The target is a type II toxin-antitoxin system mRNA interferase toxin of the RelE/StbE family.

Target sequence: MMNIRFHKNFEKQYKKLKKREQKKVQERLELFLKNPFNSQLNNHSLKGRYTDYRSINITGDLRAIYKFISEEECIFVVVDSHSNLYS

Starting nanobody, numbered sequentially along the chain: QLQLVESGGGLVQAGGSLRLSCTASGFTLIMGWFRQGPGKEREFVASISMSSGTTYYADSVKGRFTISRDNAKNTLYLQMNSLKSEDTAVYYCATGNSPEALRGGESGYDYWGKGTRVTVSS

Predicted complex (target, then binder):
Amino acid sequence: MMNIRFHKNFEKQYKKLKKREQKKVQERLELFLKNPFNSQLNNHSLKGRYTDYRSINITGDLRAIYKFISEEECIFVVVDSHSNLYS
Amino acid sequence: QLQLVESGGGLVQAGGSLRLSCTASGFTLIMGWFRQGPGKEREFVASISMSSGTTYYADSVKGRFTISRDNAKNTLYLQMNSLKSEDTAVYYCATGNSPEALRGGESGYDYWGKGTRVTVSS
């Protein structure tokens, strides 16, 4: 059973999102809670400076970044646009 | 350090109503209410998904209590109608980020408020 934790940076970035985007974040995180590997999430590992982190899709552009901190826990650290993550 | 602050408890006559509130300081997916009556173990009352609004109720309160949320204020409510003496308890707000939390499993709740006292007199 997977518990989800949220880094302060994730919470700060979440608060800056538009209301529609915030609603989508909550919907996708609830989907993640039920099945982290639901194909709609495009859950995949990252490389480079985000080695050991994973990404899920929130919208077409918006991504949430997380990592496992134990077999039973993960922590979401970033929610930001794809363009910002790669600039 | 997610913090939970309950309010709205008090003394009320049987048949009356109270509305409890709980404000969370951080992001959470599931919120719920538990209660502990005198000499009893803590028991589940109701839960709500903050995203979908899906709710679950203990059988003892179904039809009398309504859980709701205001996502803009990160606030949880419990409207308690048709109160009975057996509803006398300290009511706790709690949060969790697991499927067990949504269905009232106490082990799925990680953060707890200090509680607010409700006393129902006959």
């Amino acid at each position: 059973m997977m518990n989800i934790r949220f880094h302060k940076n994730f919470e700060k970035q979440y608060k800056k999102l538009k209301k529609r985007e915030q609603k989508k974040v909550q919907e996708r995180l609830e989907l993640f809670l039920k099945n982290p590997f639901n194909s709609q999430l495009n859950n995949h590992s990252l490389k480079g400076r985000y080695t050991d982190y994973r990404s899920i899709n929130i919208t077409g552009d918006l991504r949430a970044i997380y990592k496992f901190i134990s077999e039973e826990e993960c922590i979401f650290v970033v929610v930001d646009s794809h363009s910002n993550l790669y600039s | 350090q997610l913090q939970l602050v309950e309010s709205g408890g008090g003394l009320v006559q049987a048949g009356g109503s109270l509305r409890l509130s709980c404000t969370a300081s951080g992001f959470t997916l599931i919120m719920g209410w538990f209660r502990q009556g005198p000499g009893k173990e803590r028991e589940f009352v109701a839960s709500i998904s903050m995203s979908s609004g899906t709710t679950y109720y203990a059988d003892s309160v179904k039809g009398r209590f309504t859980i709701s949320r205001d996502n803009a204020k990160n606030t949880l409510y419990l409207q308690m109608n048709s109160l009975k003496s057996e509803d006398t308890a300290v009511y706790y707000c709690a949060t969790g980020n697991s499927p067990e939390a949504l269905r009232g499993g106490e082990s799925g709740y990680d953060y707890w408020g200090k509680g607010t006292r409700v006393t129902v007199s006959s």

No experiment stands behind the structures or binding outcomes described here; all are computed predictions.

We begin with N97I/S98F. The binder's N97 rests against target I4 and hydrogen-bonds to its backbone, while S98 only grazes target N3 and L33. Here's my read on the prediction: probably a large loss in affinity. The mutant cannot be placed reliably on the target. Isoleucine cannot make asparagine's side-chain hydrogen bond, and phenylalanine needs far more room than serine, so either could be responsible. The starting design remains the template, the best design so far, from which the next mutant is made.

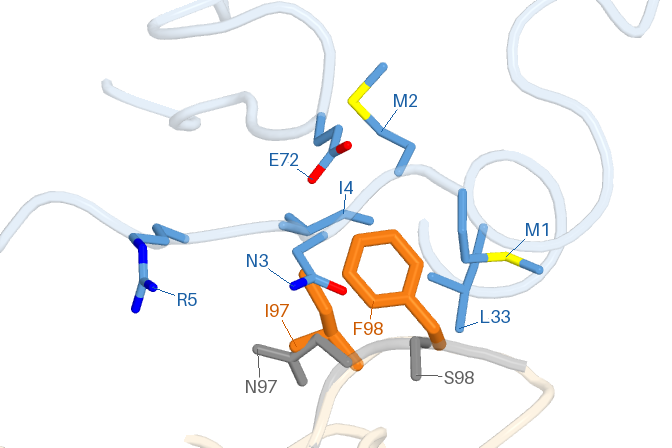
N97I/S98F laid onto the starting pose near target N3, I4 and L33, with old side chains gray, new ones orange and target residues blue. In every panel, a dashed line is a polar contact in that particular model; the description keeps to bonds found in a majority of the models.

N97D/Y111F again changes the partner of target I4, along with a tyrosine that brushes target R5. Introduced into the binder, the pair compromises predicted affinity, and no dependable binding mode emerges. Aspartate has nearly the shape of asparagine, but its charged side chain cannot donate a hydrogen bond. That may suit the target's backbone poorly, though Y111F could also contribute.

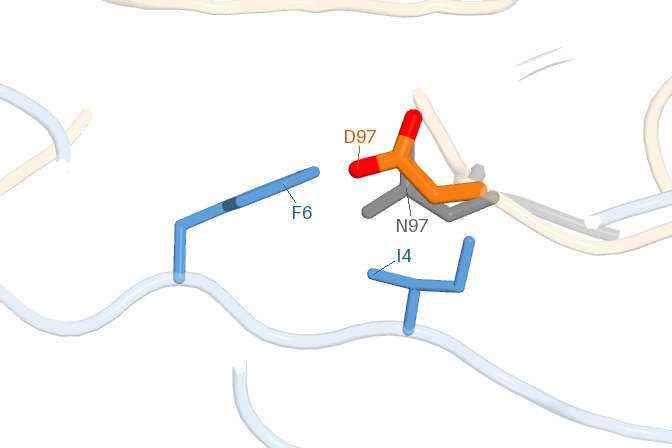
N97D beside target I4 and F6.

F27I/N97D combines that aspartate, facing target I4, with a change at the binder's F27, which lies against target F6, E11, Y14, Q26 and L29 and makes a backbone hydrogen bond to E11. All told, this variant is predicted to bind more weakly. Its placement is too uncertain to read contacts from. Isoleucine plausibly covers this partly aromatic patch less well than a ring does, but its effect cannot be separated from that of N97D.

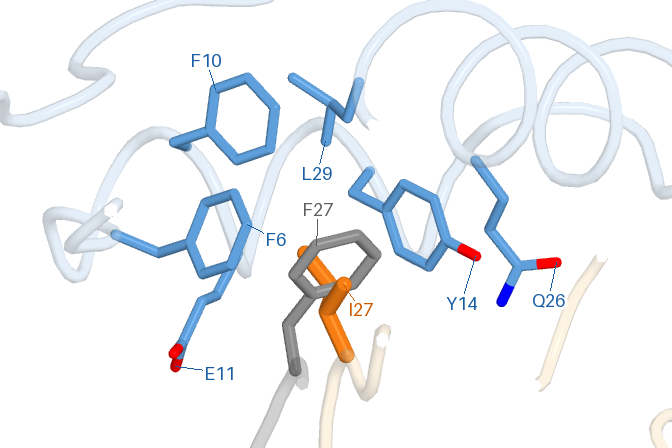
F27I among target F6, F10, E11, Y14, Q26 and L29.

S98V alters only the serine that grazes target N3 and L33. My read is a large loss in predicted affinity, again without a reliable complex. So a residue with very little contact can still matter greatly. Perhaps the position has no room for a larger, nonpolar side chain, or serine helps shape the loop that presents the binder's N97.

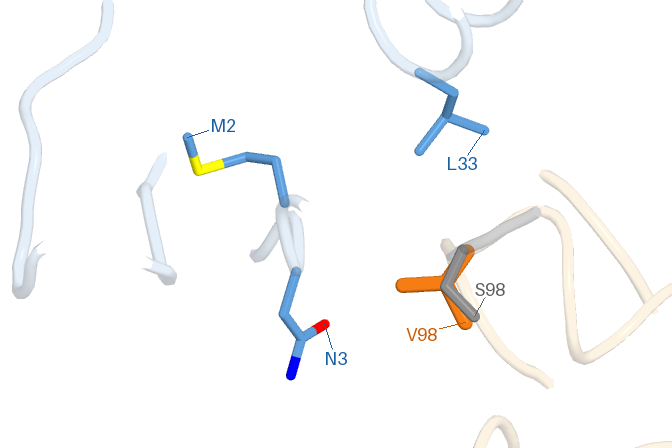
S98V near target M2, N3 and L33.

S51A removes the hydroxyl from a serine that touches target Q26 and hydrogen-bonds to target E30. In the binder, it gives an improved predicted affinity. A51 nestles against Q26, E27 and E30 on a target helix, and the binder's S52 now hydrogen-bonds to E30 through both backbone and side chain. The small methyl group probably lets the loop settle closer, so that a neighbour takes over the polar role. S51A joins the template.

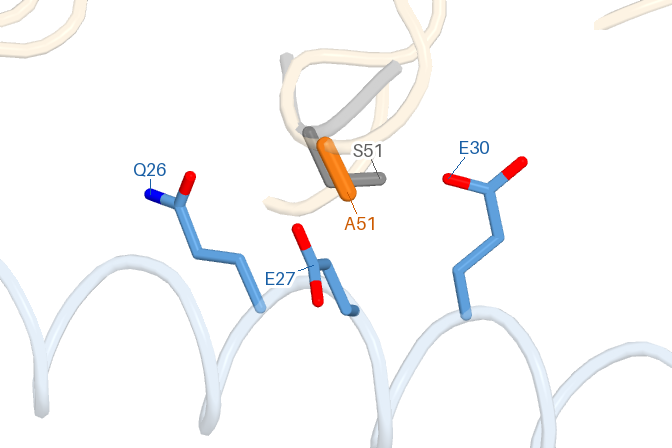
S51A against target Q26, E27 and E30.

S52N/P99F changes that neighbouring serine, bonded to target E30, and a proline that sits against target M1 and L33. Overall, the mutant is expected to bind more weakly than the template. N52 keeps a hydrogen bond to E30 but loses the backbone one. F99 meets target M1 and K34, while the binder's L29 picks up target L33. The lost bond or the bulky ring could each account for the decline.

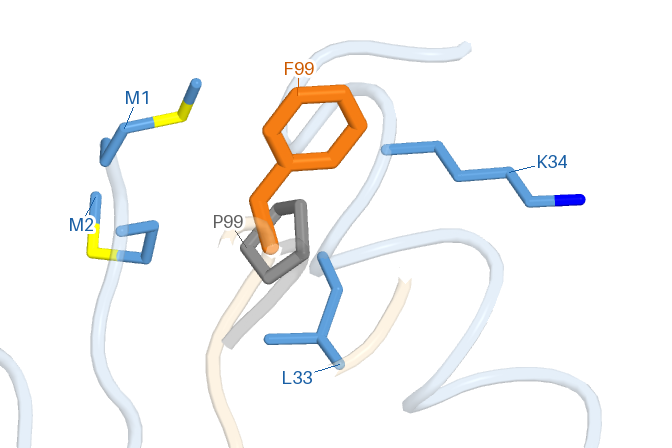
P99F near target M1, M2, L33 and K34.

I30M replaces a binder residue in only glancing contact with target L33. The prediction reads as a probable loss in affinity. M30 finds no lasting partner, and contacts shift around it. The binder's F27 gains target V25 and its L29 trades target F6 for L33, while target E30 loses both its contact with A51 and its backbone bond from S52. Isoleucine may therefore help hold the binding loops in position.

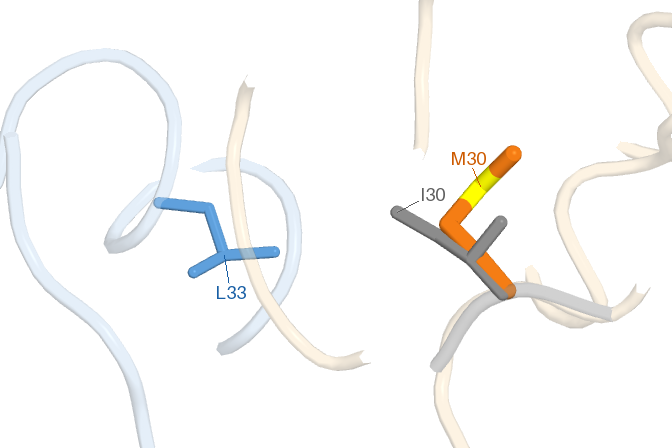
I30M beside target L33.

F27Y/P99A adds a hydroxyl to the ring lying against target F6, E11, Y14, Q26 and L29, and trims the residue touching target M1 and L33. Together, these mutations compromise the modelled affinity. Y27 keeps its partners except E11, and A99 only skims target M1, M2 and L33, although the binder's L29 gains L33. Less nonpolar contact at 99 is a plausible cause, as is an awkward hydroxyl at 27.

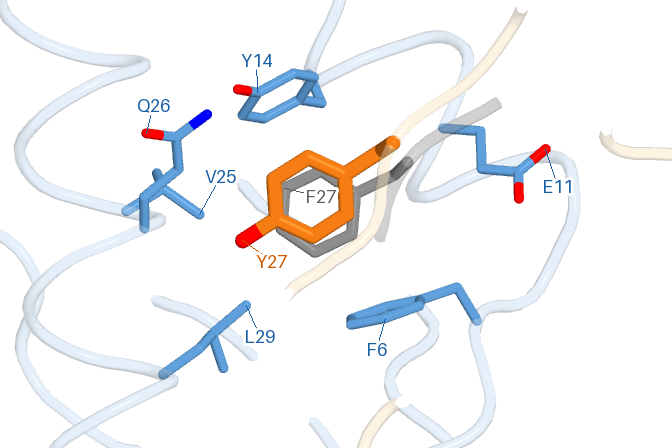
F27Y among target F6, E11, Y14, V25, Q26 and L29.

M50W/P99L replaces a methionine that brushes target Q26 and the same proline against target M1 and L33. All told, this variant is predicted to bind more strongly. L99 keeps both partners and adds target K34, W50 lightly touches target Q26 and E30, and the binder's A51 gains a backbone hydrogen bond to E30. Leucine may offer reach while keeping the close contact with L33 that phenylalanine and alanine gave up, but neither mutation is tested alone. Both enter the template alongside S51A.

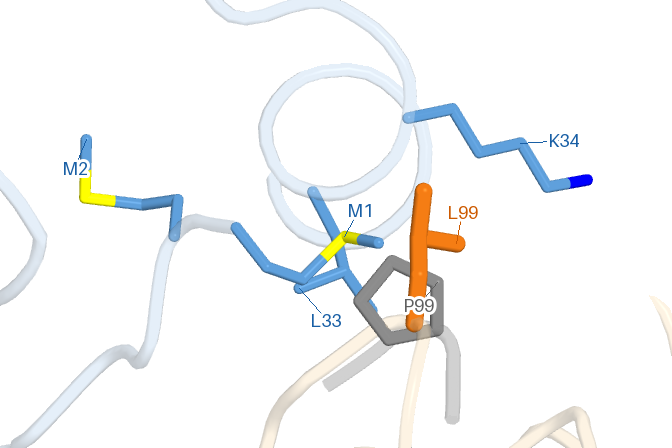
P99L near target M1, M2, L33 and K34.

E106I/D110Y removes two acidic binder residues: E106 has no stable target contact, and D110 just reaches target N3. My read on the prediction: probably no real difference. I106 stays unengaged, Y110 lies against N3 and hydrogen-bonds to it, and the binder's F27 gains target V25. The contacts do not explain why these additions bring no benefit. The template is unchanged.

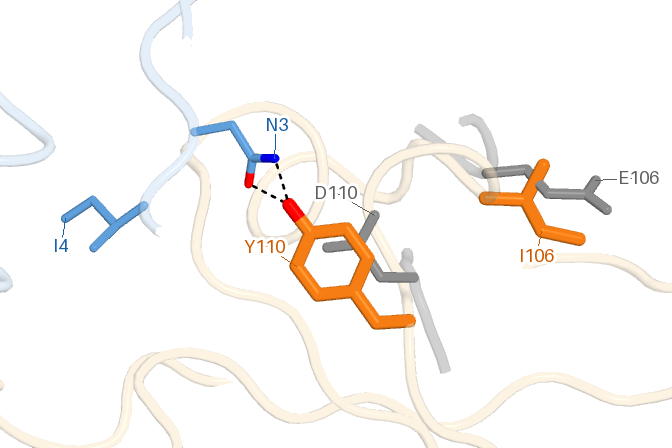
E106I/D110Y with target N3 and I4.

S52E/T54Q changes the serine bonded to target E30 and a threonine that skims target E30 and K34. Introduced into the template, the pair lowers predicted affinity. E52 keeps the backbone bond and forms a salt bridge with K34, but it also brings a negative charge close to E30. Q54 only grazes K34, and the binder's W50 gains a backbone bond to E30. Repulsion between the glutamates may outweigh the gains, though T54Q may play a part.

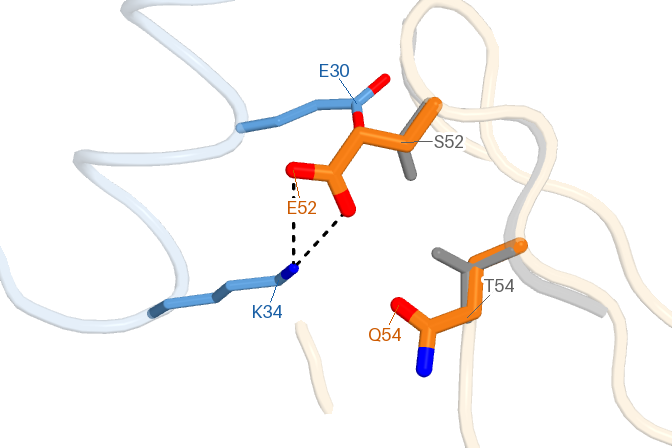
S52E/T54Q beside target E30 and K34.

Now take I30V/N97I. In the current template, the binder's I30 rests on target L33, while N97 touches target I4 and F6 and bonds to the I4 backbone through both its own backbone and its side chain. This variant is expected to bind far more weakly, and it has no trustworthy placement. Every mutant lacking N97 has fared poorly, which suggests that the amide anchors the binder to this target strand, although each carried a second mutation.

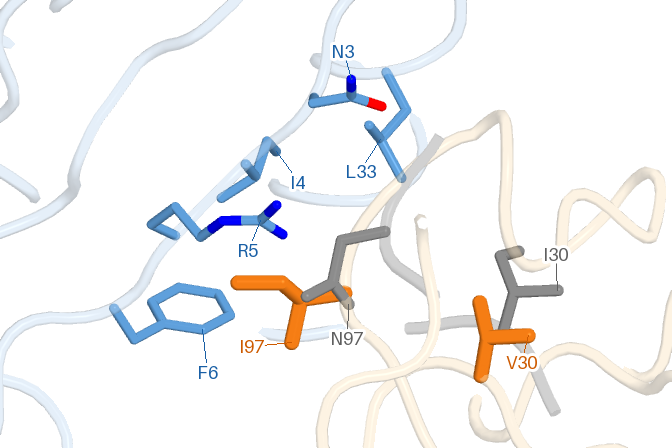
I30V/N97I near target N3, I4, R5, F6 and L33.

S107R puts a long, positive side chain at a binder position with no lasting target contact. I read the prediction as probably no real change in affinity. The arginine finds no partner either, consistent with a position outside the interface, and the template stays as it is.

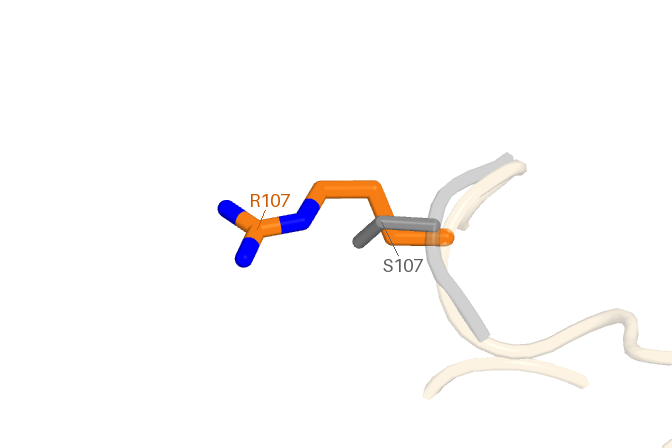
S107R, with no target residue close enough to draw.

S107R/G108A repeats that mutation and adds a methyl group to the adjacent glycine, which likewise has no stable target contact. Together they give an improved computed affinity. Neither new residue engages the target, so contacts do not explain the gain. Since S107R alone made no real difference, G108A appears to matter, by itself or with the arginine, perhaps by making the loop less flexible. Both mutations join the template.

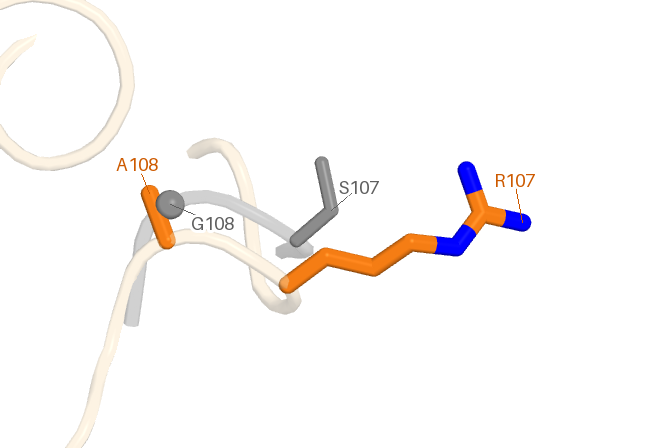
S107R/G108A, with no target residue near enough to show.

S98I replaces a serine that now sits against target N3. All told, the mutant is predicted to bind far more weakly, with no credible bound arrangement. This echoes valine alone and phenylalanine paired with N97I. All three are larger than serine and lack its hydroxyl, so crowding or lost polarity next to the target strand is a reasonable inference.

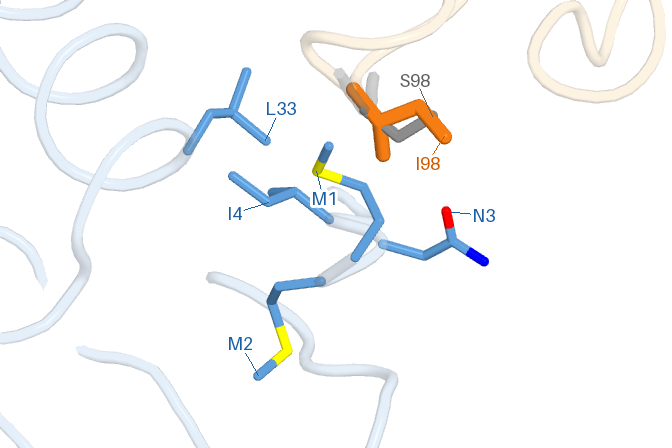
S98I near target M1, M2, N3, I4 and L33.

D110G removes a side chain that only brushes target N3 and R5. My read is that predicted affinity is about the same. G110 makes no lasting contact, and the mutation is not kept. Tyrosine was also tolerated here, alongside E106I, so the position seems to contribute little.

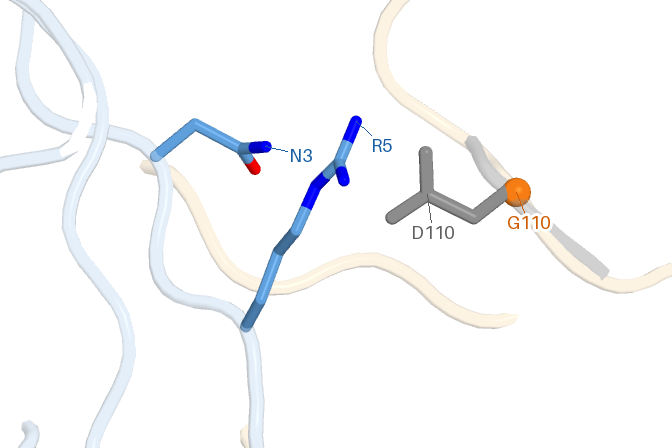
D110G near target N3 and R5.

S49K replaces a binder serine that hydrogen-bonds to target E30. Placed in the template, it compromises predicted affinity. K49 lies against E30 with neither a hydrogen bond nor a salt bridge, and the binder's L99 loses target K34. Lysine is probably too long to put its charge where the hydroxyl sat: opposite charges help only when the geometry allows. The serine stays.

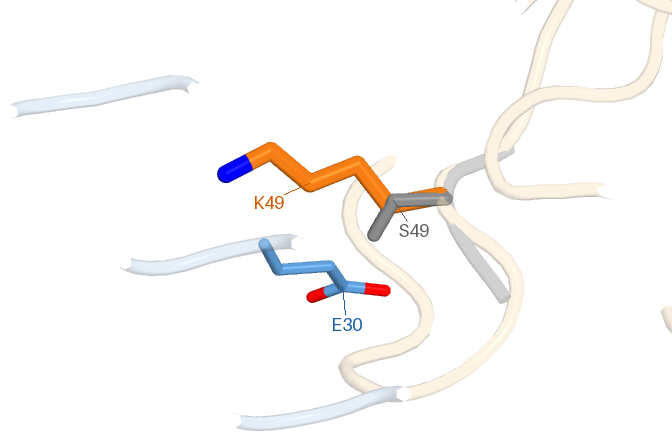
S49K beside target E30.

The best design overall is M50W/S51A/P99L/S107R/G108A, which has a confidently modelled interface and is predicted to bind far better than the starting nanobody.

Its sequence: QLQLVESGGGLVQAGGSLRLSCTASGFTLIMGWFRQGPGKEREFVASISWASGTTYYADSVKGRFTISRDNAKNTLYLQMNSLKSEDTAVYYCATGNSLEALRGGERAYDYWGKGTRVTVSS

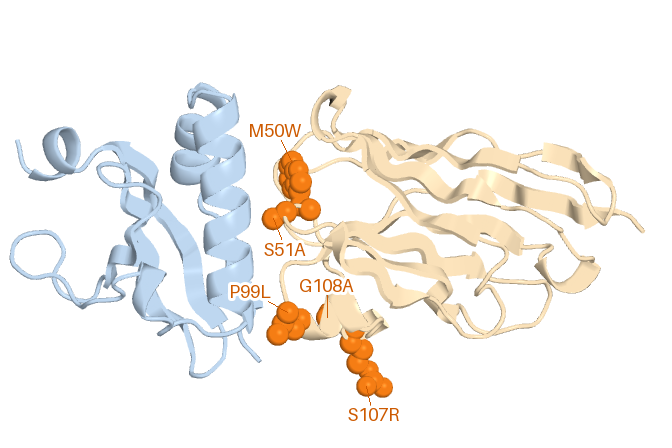
The whole final complex, with the target pale blue, the binder pale orange and side chains that differ from the start as orange spheres.

What does this target want from a binder? The predictions favor nonpolar cover for its hydrophobic surface. The binder's F27 spans target F6, F10, Y14, Q26 and L29, the binder's L29 meets target F6, L29 and L33, and its L99 reaches target L33 and K34. A plain aromatic ring at 27 and a medium aliphatic side chain at 99 look best, though both preferences rest on double mutants.

Along the target strand from N3 to F6, the predictions favor asparagine at binder position 97, bonded to the I4 backbone, with a small serine at 98. Around target Q26 and E30 they favor small, uncharged binder residues, with S49 and S52 supplying hydrogen bonds and A51 fitting close to the helix, while the larger W50 hydrogen-bonds to Q26 in the final model. The binder's I30 and the R107/A108 pair appear to help indirectly, whereas the changes tried at 106 and 110 matter little.

Above all, the predictions argue against larger nonpolar side chains at binder position 98 and, less directly, against replacing N97. They also disfavor methionine at 30 and long, charged side chains of either sign beside the target's E30.